# Minibinder variants against a Caulobacter YceI family protein

The target is a YceI family protein from an unclassified Caulobacter, possibly a single domain of it.

Target sequence: MRIALICGAAALALAGCGKPEASKTEKPATVVATAPEPGSEALEGFTTQPGLELFGYYMPQTEIQVVQWRLDHLHLGSPTEFEDWAAGRRTAAYAPVMMEFDDTKSPKKINELGQDVYAVRERVLPDAWRVTESEVAFVDNHPRLGKVSFQGALDRKALARAKAGDGEAVVLTGTLTVGEAVFTDLKFTWFGGD

Starting binder sequence: MRRRFRRFGRRELSYLRIKRLLRRILREAFRDDPRKARAARRIRFRFYKAYRGRSIALAEFLVALERLLEEFGLPEYVPGVERFVEREFR

Modelled complex:
């Protein structure tokens, strides 16, 4: 992104960045978004805290679109699906961490429920992730979307309330980068159908 | 098949009622096949995206559900769904 944002880092910080997350890489993306995705993006391999019950669809609360690519949802799998992935039982079509985008330049078609939907979707299957009770982070080099990275914080209490049927509270907040575009303070609600 | 649902055609369901009904239908239909849990969740997600904040007539809901079962290669579950609905809405 622009130096104005960053240098503004000082200027933004002047505006009361408040100190950023004193913690290391959770700094808002208002910093230099571009080149220095350095150690903060040292996601290697697939790290998952065991036994997490994160299964479901995480729906963005705002429209997120880069050129024709509109984010539809983030999906997290069941503990068994994460275990299968860790054991090397993997496919090219599905991962327990994945994000789906619509191609809004594709033709619309009528789906089985009588709705107009875009005919083409892209699925991001990450090259690496870290998933804990409080964090979801991943990176991918996608053939059509380019570099995709996400860093988010889970709200376990909100997720527990959502699973209990207490409405559609925000359960995940994060930053998504797609190519050169950076989207901060994204908010997601949860749908598990249970 | 659709003619069998004529008596249901005027009853409108809110999304909240759809959500609860669908959960019960799929739980009963798939109770002996836990491998269908992902299919069940995909079906519920399709209805969520289509109907959250809206309503649908019961007959249309049933047609839509049967179409999704066929799309997912699960047409053998259609008769059980129909029986469930006939019991529920006698």
């Amino acid at each position: 992104m622009r130096i104005a944002l960053i240098c503004g880092a000082a200027a933004l910080a002047l505006a009361g960045c408040g100190k950023p997350e004193a913690s290391k890489t959770e700094k808002p993306a208002t910093v230099v978004a571009t080149a220095p995705e350095p150690g903060s993006e040292a996601l290697e391999g697939f790290t998952t805290q065991p036994g997490l019950e994160l299964f479901g669809y995480y729906m963005p609360q705002t429209e997120i679109q880069v050129v024709q690519w509109r984010l539809d949802h983030l999906h997290l799998g069941s503990p068994t699906e994460f275990e299968d992935w860790a054991a090397g039982r993997r496919t090219a079509a599905y991962a327990p961490v994945m994000m789906e985008f619509d191609d809004t330049k594709s033709p619309k078609k009528i789906n089985e429920l009588g709705q107009d939907v875009y005919a083409v979707r892209e699925r991001v299957l990450p090259d690496a992730w870290r998933v804990t009770e409080s964090e979801v982070a991943f990176v991918d080099n996608h053939p059509r979307l380019g570099k995709v990275s996400f860093q988010g914080a889970l709200d376990r209490k909100a997720l527990a309330r959502a699973k209990a049927g207490d409405g559609e509270a925000v359960v995940l907040t994060g930053t998504l980068t797609v190519g050169e575009a950076v989207f901060t303070d994204l908010k997601f609600t949860w749908f598990g159908g249970d | 098949m659709r003619r069998r649902f004529r008596r249901f055609g005027r009853r409108e369901l809110s999304y909240l009622r759809i959500k609860r009904l669908l959960r019960r239908i799929l739980r009963e239909a798939f109770r002996d096949d836990p491998r269908k849990a992902r299919a069940a969740r995909r079906i519920r997600f399709r209805f969520y995206k289509a109907y959250r904040g809206r309503s649908i007539a019961l007959a249309e809901f049933l047609v839509a559900l049967e179409r999704l079962l066929e799309e997912f290669g699960l047409p053998e579950y259609v008769p059980g769904v129909e029986r469930f609905v006939e019991r529920e809405f006698r």

Nothing here was measured: every structure and every effect on binding comes from a prediction model.

Variant 1. The binder bearing Y48R and A64V is predicted to engage the target less tightly than the running best, at this point the starting design. Y48, in helix 3 of the binder, rests against the target's M59 and F191, while A64, in helix 4, just grazes the target's L113. The variant cannot be placed reliably on the target. Trading an aromatic ring for a charged chain beside greasy residues is a plausible cause, but the bulkier valine may also contribute.

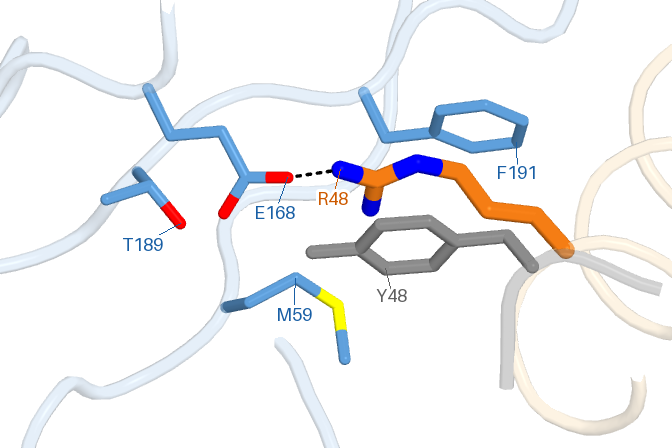
Y48R near the target's M59, E168, T189 and F191, with the old side chain in gray, the new one in orange and target residues in blue. Each close-up shows one of several predicted models, with close polar atoms joined by dashes; the discussion ignores those that don't recur across predictions.

Variant 2. The variant with R23M and R38K may well bind the target less tightly than the running best. The binder's R23, in helix 2, lies against the target's D194, and its R38, in helix 3, forms a salt bridge with the target's E81 and leans on Y94. No dependable complex emerges after the changes. Methionine removes a positive charge beside an acid, and lysine keeps its charge but lacks arginine's flat guanidinium group, so either could be responsible.

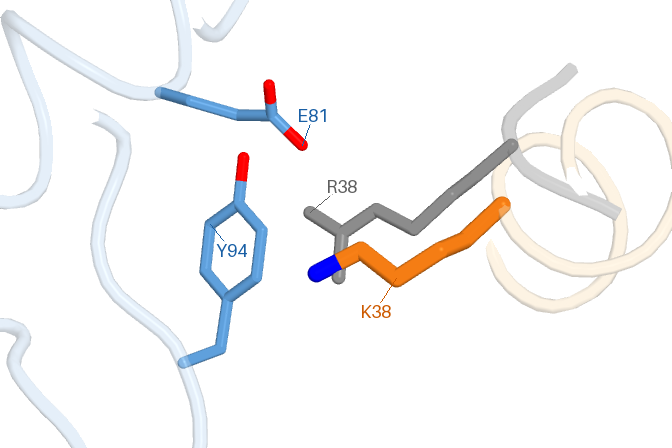
R38K with the target's E81 and Y94.

Variant 3. Together, R38H and A50V are predicted to be affinity-reducing. Histidine is shorter than the binder's R38 and mostly neutral, so it is unlikely to keep the salt bridge to the target's E81. The binder's A50, also in helix 3, sits against the target's L113 and Q115, where a branched valine might not fit. The variant's position on the target is uncertain, and neither explanation can be singled out.

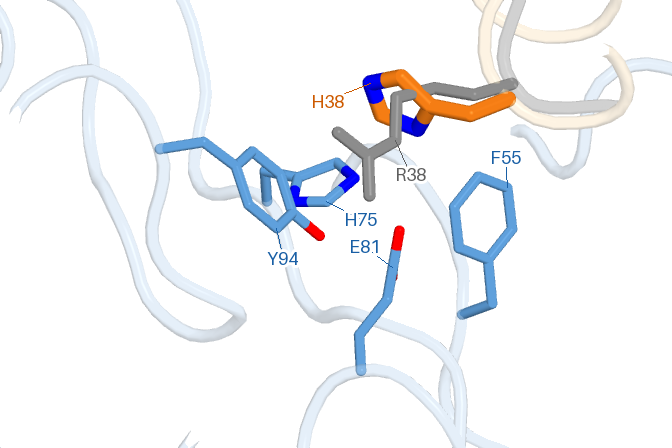
R38H among the target's F55, H75, E81 and Y94.

Variant 4. The complex formed by the target and the binder bearing R41A is likely tighter than with the running best, by prediction. Position 41, in helix 3, touches the target's F55 as either arginine or alanine. With alanine there, the binder's R38 also reaches F55, although its R23 slips away from the target's D194. A methyl group seems to be enough here, and removing the long charged chain may let the helix settle against the ring. R41A is carried forward.

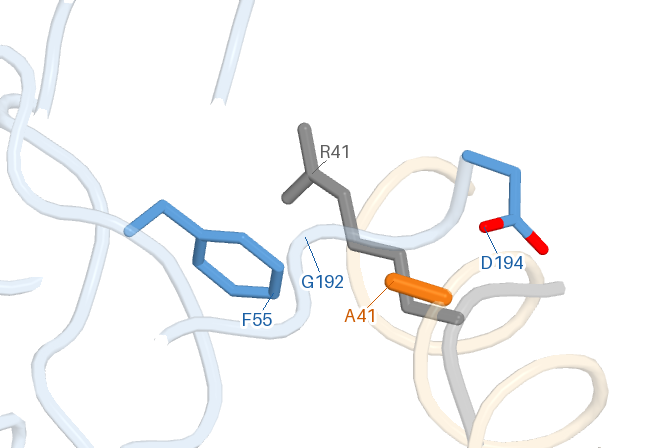
R41A beside the target's F55, G192 and D194.

Variant 5. The computed binding call for Y15H with Y51H is a loss. In the running best, Y15 in helix 2 hydrogen bonds to the target's D194, and Y51 in helix 3 lies on the target's L113 and hydrogen bonds to its backbone. H15 holds no lasting contact, H51 only brushes L113, and the binder's L68 also loses touch with that leucine. Histidine probably lacks the reach of tyrosine and its hydroxyl, though the cost cannot be divided between the two sites.

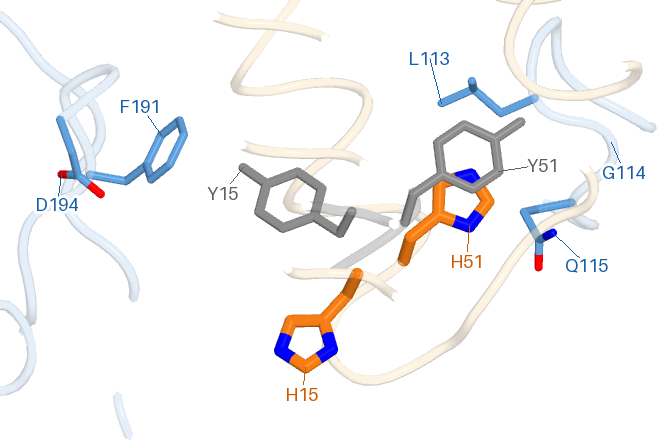
Y51H and Y15H with the target's L113, G114, Q115, F191 and D194.

Variant 6. Modelled engagement of the target by the R38L and A64R variant stays about the same. The binder's L38 still covers the target's F55 and Y94 but gives up the salt bridge with E81. Its R64 keeps contact with the target's L113 and adds a hydrogen bond to that residue's backbone, while its R23 pairs with the target's D194. Either the E81 salt bridge is dispensable or the new contacts offset its loss. Neither change is kept.

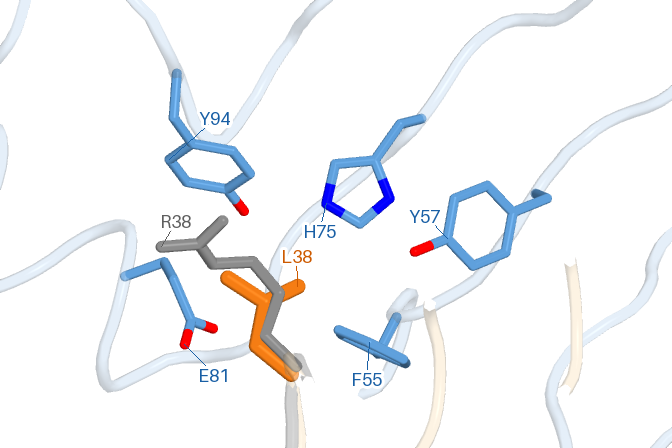
R38L among the target's F55, Y57, H75, E81 and Y94, with the old binder superposed on the new complex.

Variant 7. The binder bearing R38K and F45S is expected to engage the target far less tightly than the running best does. The binder's F45, in helix 3, nestles among the target's Y57, M59, H73 and F191, and the variant finds no convincing placement. A small polar serine would leave that largely hydrophobic patch uncovered. This is the likelier cause, but lysine may also weaken the contacts of position 38 with the target's F55, E81 and Y94.

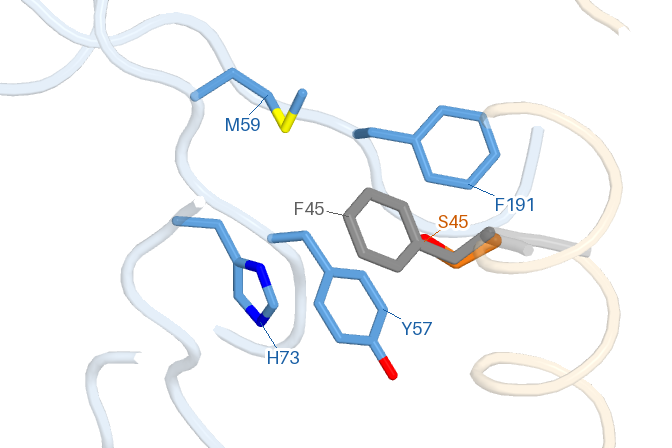
F45S with the target's Y57, M59, H73 and F191, the variant superposed on the earlier complex.

Variant 8. Taken alone, the R35E variant may well bind the target about as tightly as the running best. Position 35, in helix 3, makes no persistent contact with the target as either residue, which probably explains why reversing its charge matters so little. Elsewhere the binder's R23 comes to touch the target's D194, and its L68 the target's E112, without evident benefit. The running best keeps R35.

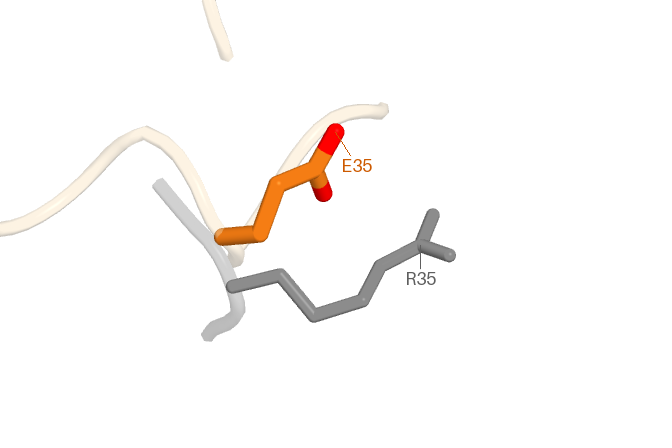
R35E, with no target residue near enough to be drawn.

Variant 9. For the binder in complex with the target, F45N is predicted to be a strongly affinity-reducing change. The phenylalanine's contacts with the target's Y57, M59, H73 and F191 give way to a complex that cannot be modelled with confidence. With nothing else altered, the loss belongs to position 45. A short polar amide presumably cannot replace a broad nonpolar ring among these side chains, which marks F45 as an anchor.

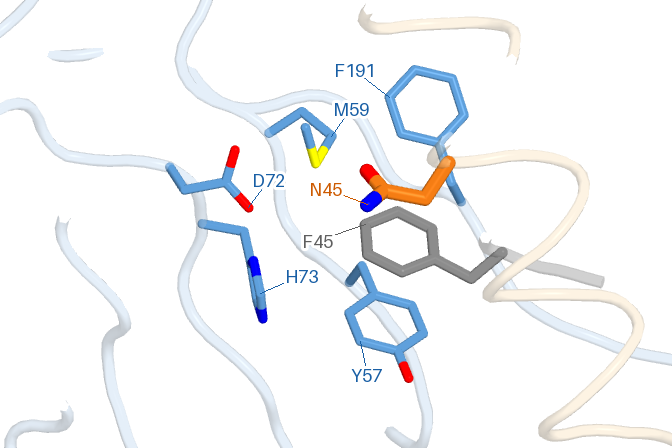
F45N among the target's Y57, M59, D72, H73 and F191.

Variant 10. The modelled complex with the binder bearing F45Y is likely looser than with the running best. Tyrosine keeps the ring's contacts with the target's Y57, M59, H73 and F191 and adds hydrogen bonds to D72 and H73. Meanwhile the binder's K49 moves off the target's M59 and away from the like-charged R121. The added bonds may not repay the cost of burying a hydroxyl and making room for it. Even this close relative of phenylalanine appears to suit the site less well.

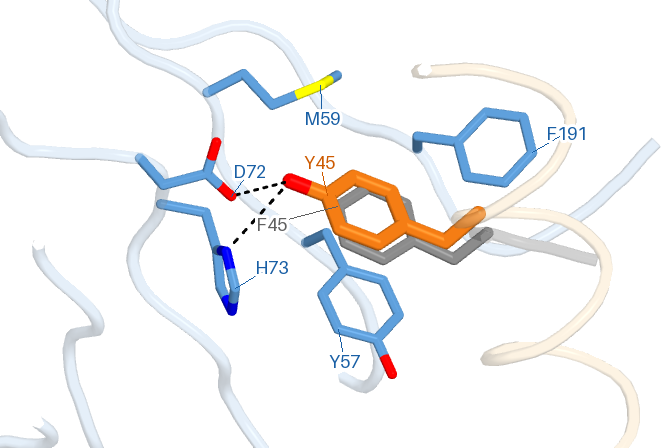
F45Y among the target's Y57, M59, D72, H73 and F191.

Variant 11. The predicted binding call for Y15K against the target is a loss. The hydrogen bond from the binder's Y15 to the target's D194 disappears, and K15 finds no stable partner despite a charge that could complement the acid. The binder's K19 gains a hydrogen bond to the D194 backbone, evidently without making up the difference. As with histidine in variant 5, the likely shortcoming is that the replacement does not hold a donor where tyrosine's rigid ring does.

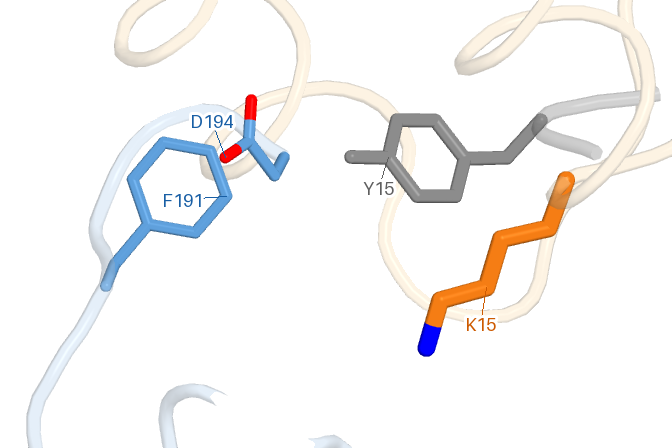
Y15K with the target's F191 and D194.

Variant 12. Computed engagement of the target by the F45P and F47D variant wanes sharply. Before the changes, the binder's F45 fills the patch around the target's Y57, M59, H73 and F191, and its F47 lies on the target's L113. Afterwards there is no trustworthy binding arrangement. Proline removes the anchor and may kink helix 3, while aspartate puts a charge against a leucine. Losing F45 is very costly by itself in variant 9, so this result says little about position 47.

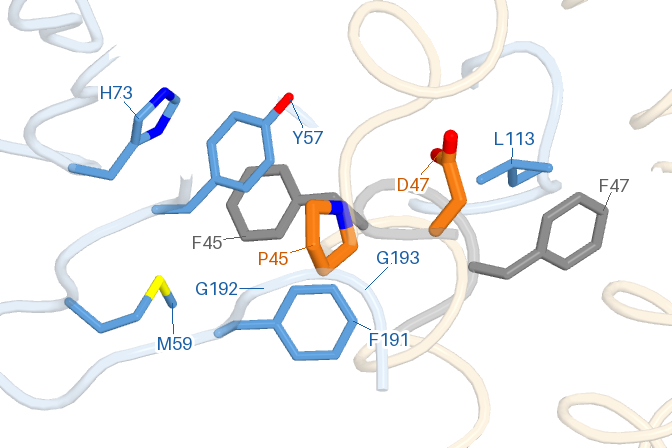
F45P and F47D with the target's Y57, M59, H73, L113, F191, G192 and G193, the variant superposed on the earlier complex.

Variant 13. The binder bearing K49E and R67L is predicted to engage the target much less tightly than the running best does. K49, in helix 3, lies along the target's M59 and forms a salt bridge with D72, although the target's R121 is also close. R67, in helix 4, rests on the target's E112. The variant does not settle into a reliable complex. Both changes remove a positive charge beside a target acid, and glutamate at 49 could repel D72 outright, but their shares are unknown.

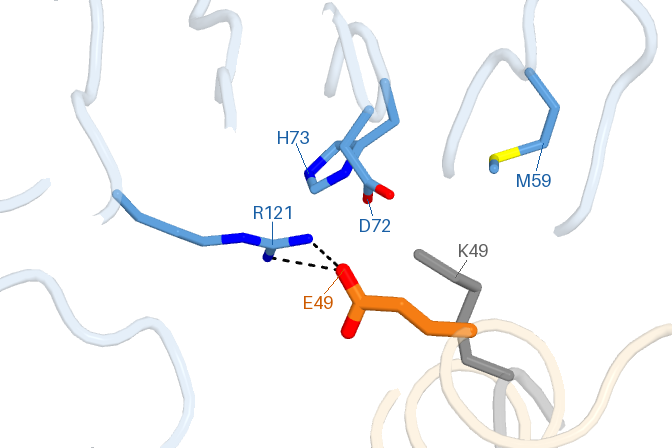
K49E near the target's M59, D72, H73 and R121.

Variant 14. The variant with K19R and R42D may well bind the target more tightly than the running best. In helix 2, K19 merely touches the target's D194, whereas R19 hydrogen bonds to its backbone. In helix 3, R42 sits near the target's like-charged R123, whereas D42 removes that pairing and hydrogen bonds to the target's Y57 through both backbone and side chain. The binder's R38 also gains hydrogen bonds to the target's H75 and Y94. Less repulsion and better polar pairing could both help, and neither change can be credited alone. Both are carried forward.

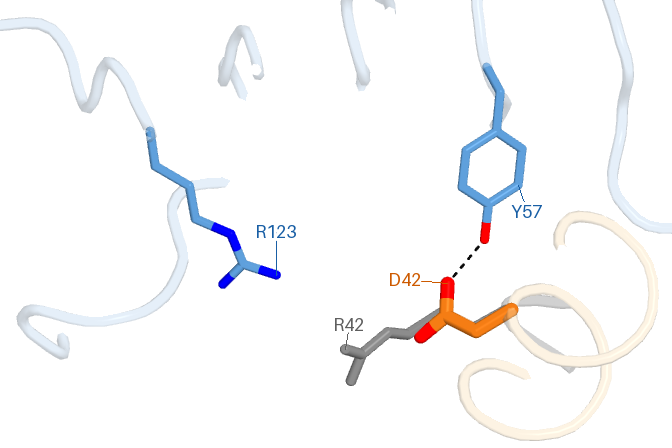
R42D with the target's Y57 and R123.

Variant 15. A41R, which restores the starting residue, is predicted to be a strongly affinity-reducing change. Like alanine, the binder's R41 touches the target's F55, and it adds a salt bridge with E81. However, the binder's R38 loses its hydrogen bonds to the target's H75 and Y94. The two arginines may compete for the same space, so that a new salt bridge comes at the price of a better arrangement nearby. This agrees with variant 4.

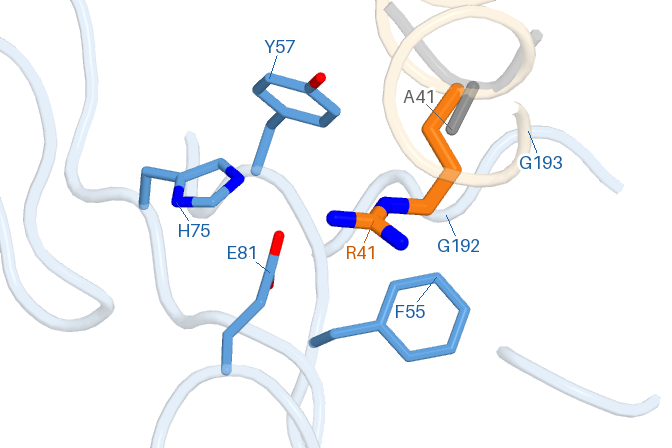
A41R among the target's F55, Y57, H75, E81, G192 and G193.

Variant 16. The predicted complex between the target and the binder bearing A41W is likely looser than with the running best. Tryptophan meets the target's F55 just as alanine does, but farther along helix 3 the binder's K49 leaves the target's M59 and its Y51 loses the hydrogen bond to the target's L113 backbone. The large ring may lever the helix out of place. Since arginine and tryptophan both trail alanine, size seems a better explanation than charge alone, and A41 stays.

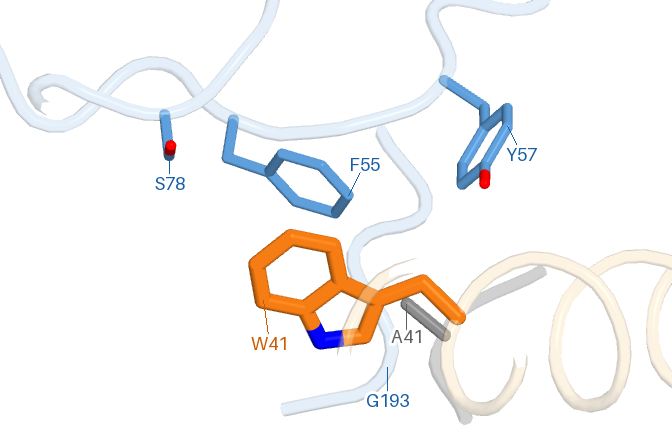
A41W near the target's F55, Y57, S78 and G193.

Variant 17. The computed binding call for R44N against the target is a large gain. R44, in helix 3, lies against the target's G193 and D194 and hydrogen bonds to the G193 backbone. N44 keeps all of this and also touches the target's F191. A short amide may make the same bond with less loss of flexibility and allow a closer approach, although so modest a shift in contacts does not fully explain the size of the effect. R44N is carried forward.

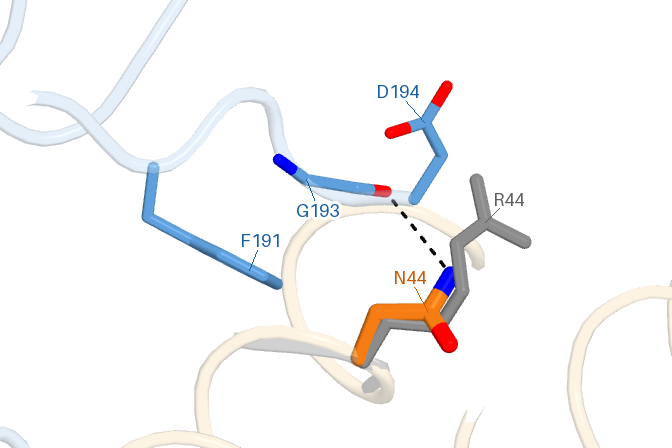
R44N with the target's F191, G193 and D194, the old binder superposed on the new complex.

Variant 18. Predicted engagement of the target by the A64Q variant is essentially unchanged. Glutamine keeps the contact between helix 4 and the target's L113 and adds a hydrogen bond to its backbone, while the binder's K49 loses contact with the target's M59. Arginine makes the same bond in variant 6, also without a net gain. The bond may only just repay the cost of fixing a flexible side chain in place, and A64 stays.

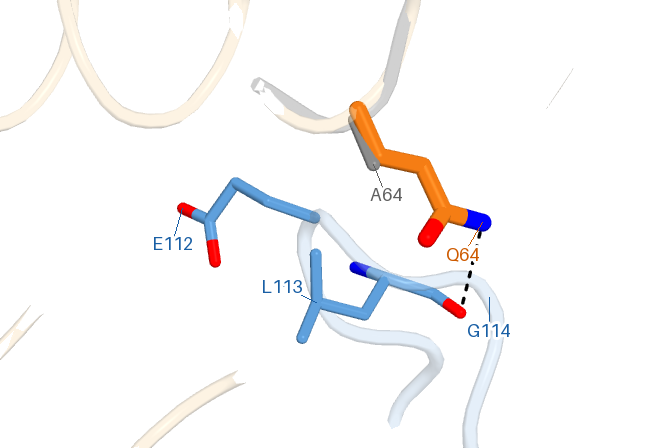
A64Q beside the target's E112, L113 and G114.

The best design overall is variant 17, which carries K19R, R41A, R42D and R44N. It is predicted to bind far better than the starting design, and its interface is modelled with confidence.

Final binder sequence: MRRRFRRFGRRELSYLRIRRLLRRILREAFRDDPRKARAAADINFRFYKAYRGRSIALAEFLVALERLLEEFGLPEYVPGVERFVEREFR

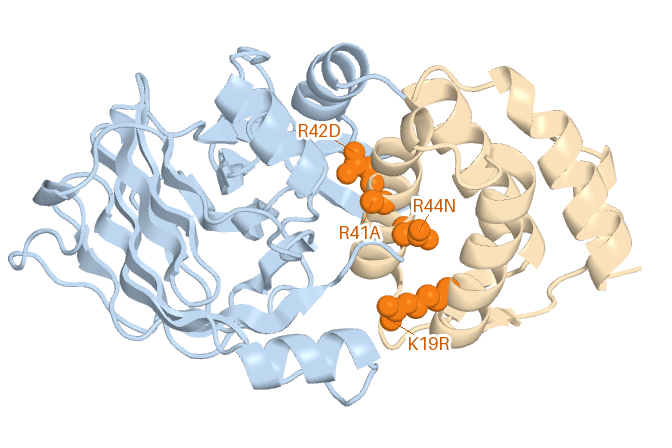
The whole final complex, with the target in pale blue, the binder in pale orange and the side chains that differ from the start as orange spheres.

The predictions favor an interface carried by helix 3, with phenylalanine at binder position 45 set among the target's Y57, M59, H73 and F191 and Y48 also resting on F191. Nearby they favor compact side chains: alanine at 41 against the target's F55, asparagine at 44 along its G193 backbone and, supported only together with R19, aspartate at 42 beside its Y57. The target's L113 provides a second nonpolar contact, surrounded by the binder's F47, A50, Y51, A64 and L68.

Around these sites, the best model meets the target's acids with basic binder residues: R38 with E81, R46 and R67 with E112, K49 with D72, R52 with E168, and R19 and R23 with D194. None of these is tested by a single change, and leucine at 38 is tolerated alongside A64R. Tyrosine is favored at binder position 15, while positions 35 and 64 show some latitude.

The predictions argue against polar replacements for the binder's F45, even tyrosine, against bulk at 41, and, less firmly, against stripping positive charge from 49 and 67 together. They also give no reason to add a hydrogen bond or salt bridge for its own sake, since F45Y, A41R and A64Q each add such a contact without improving predicted binding.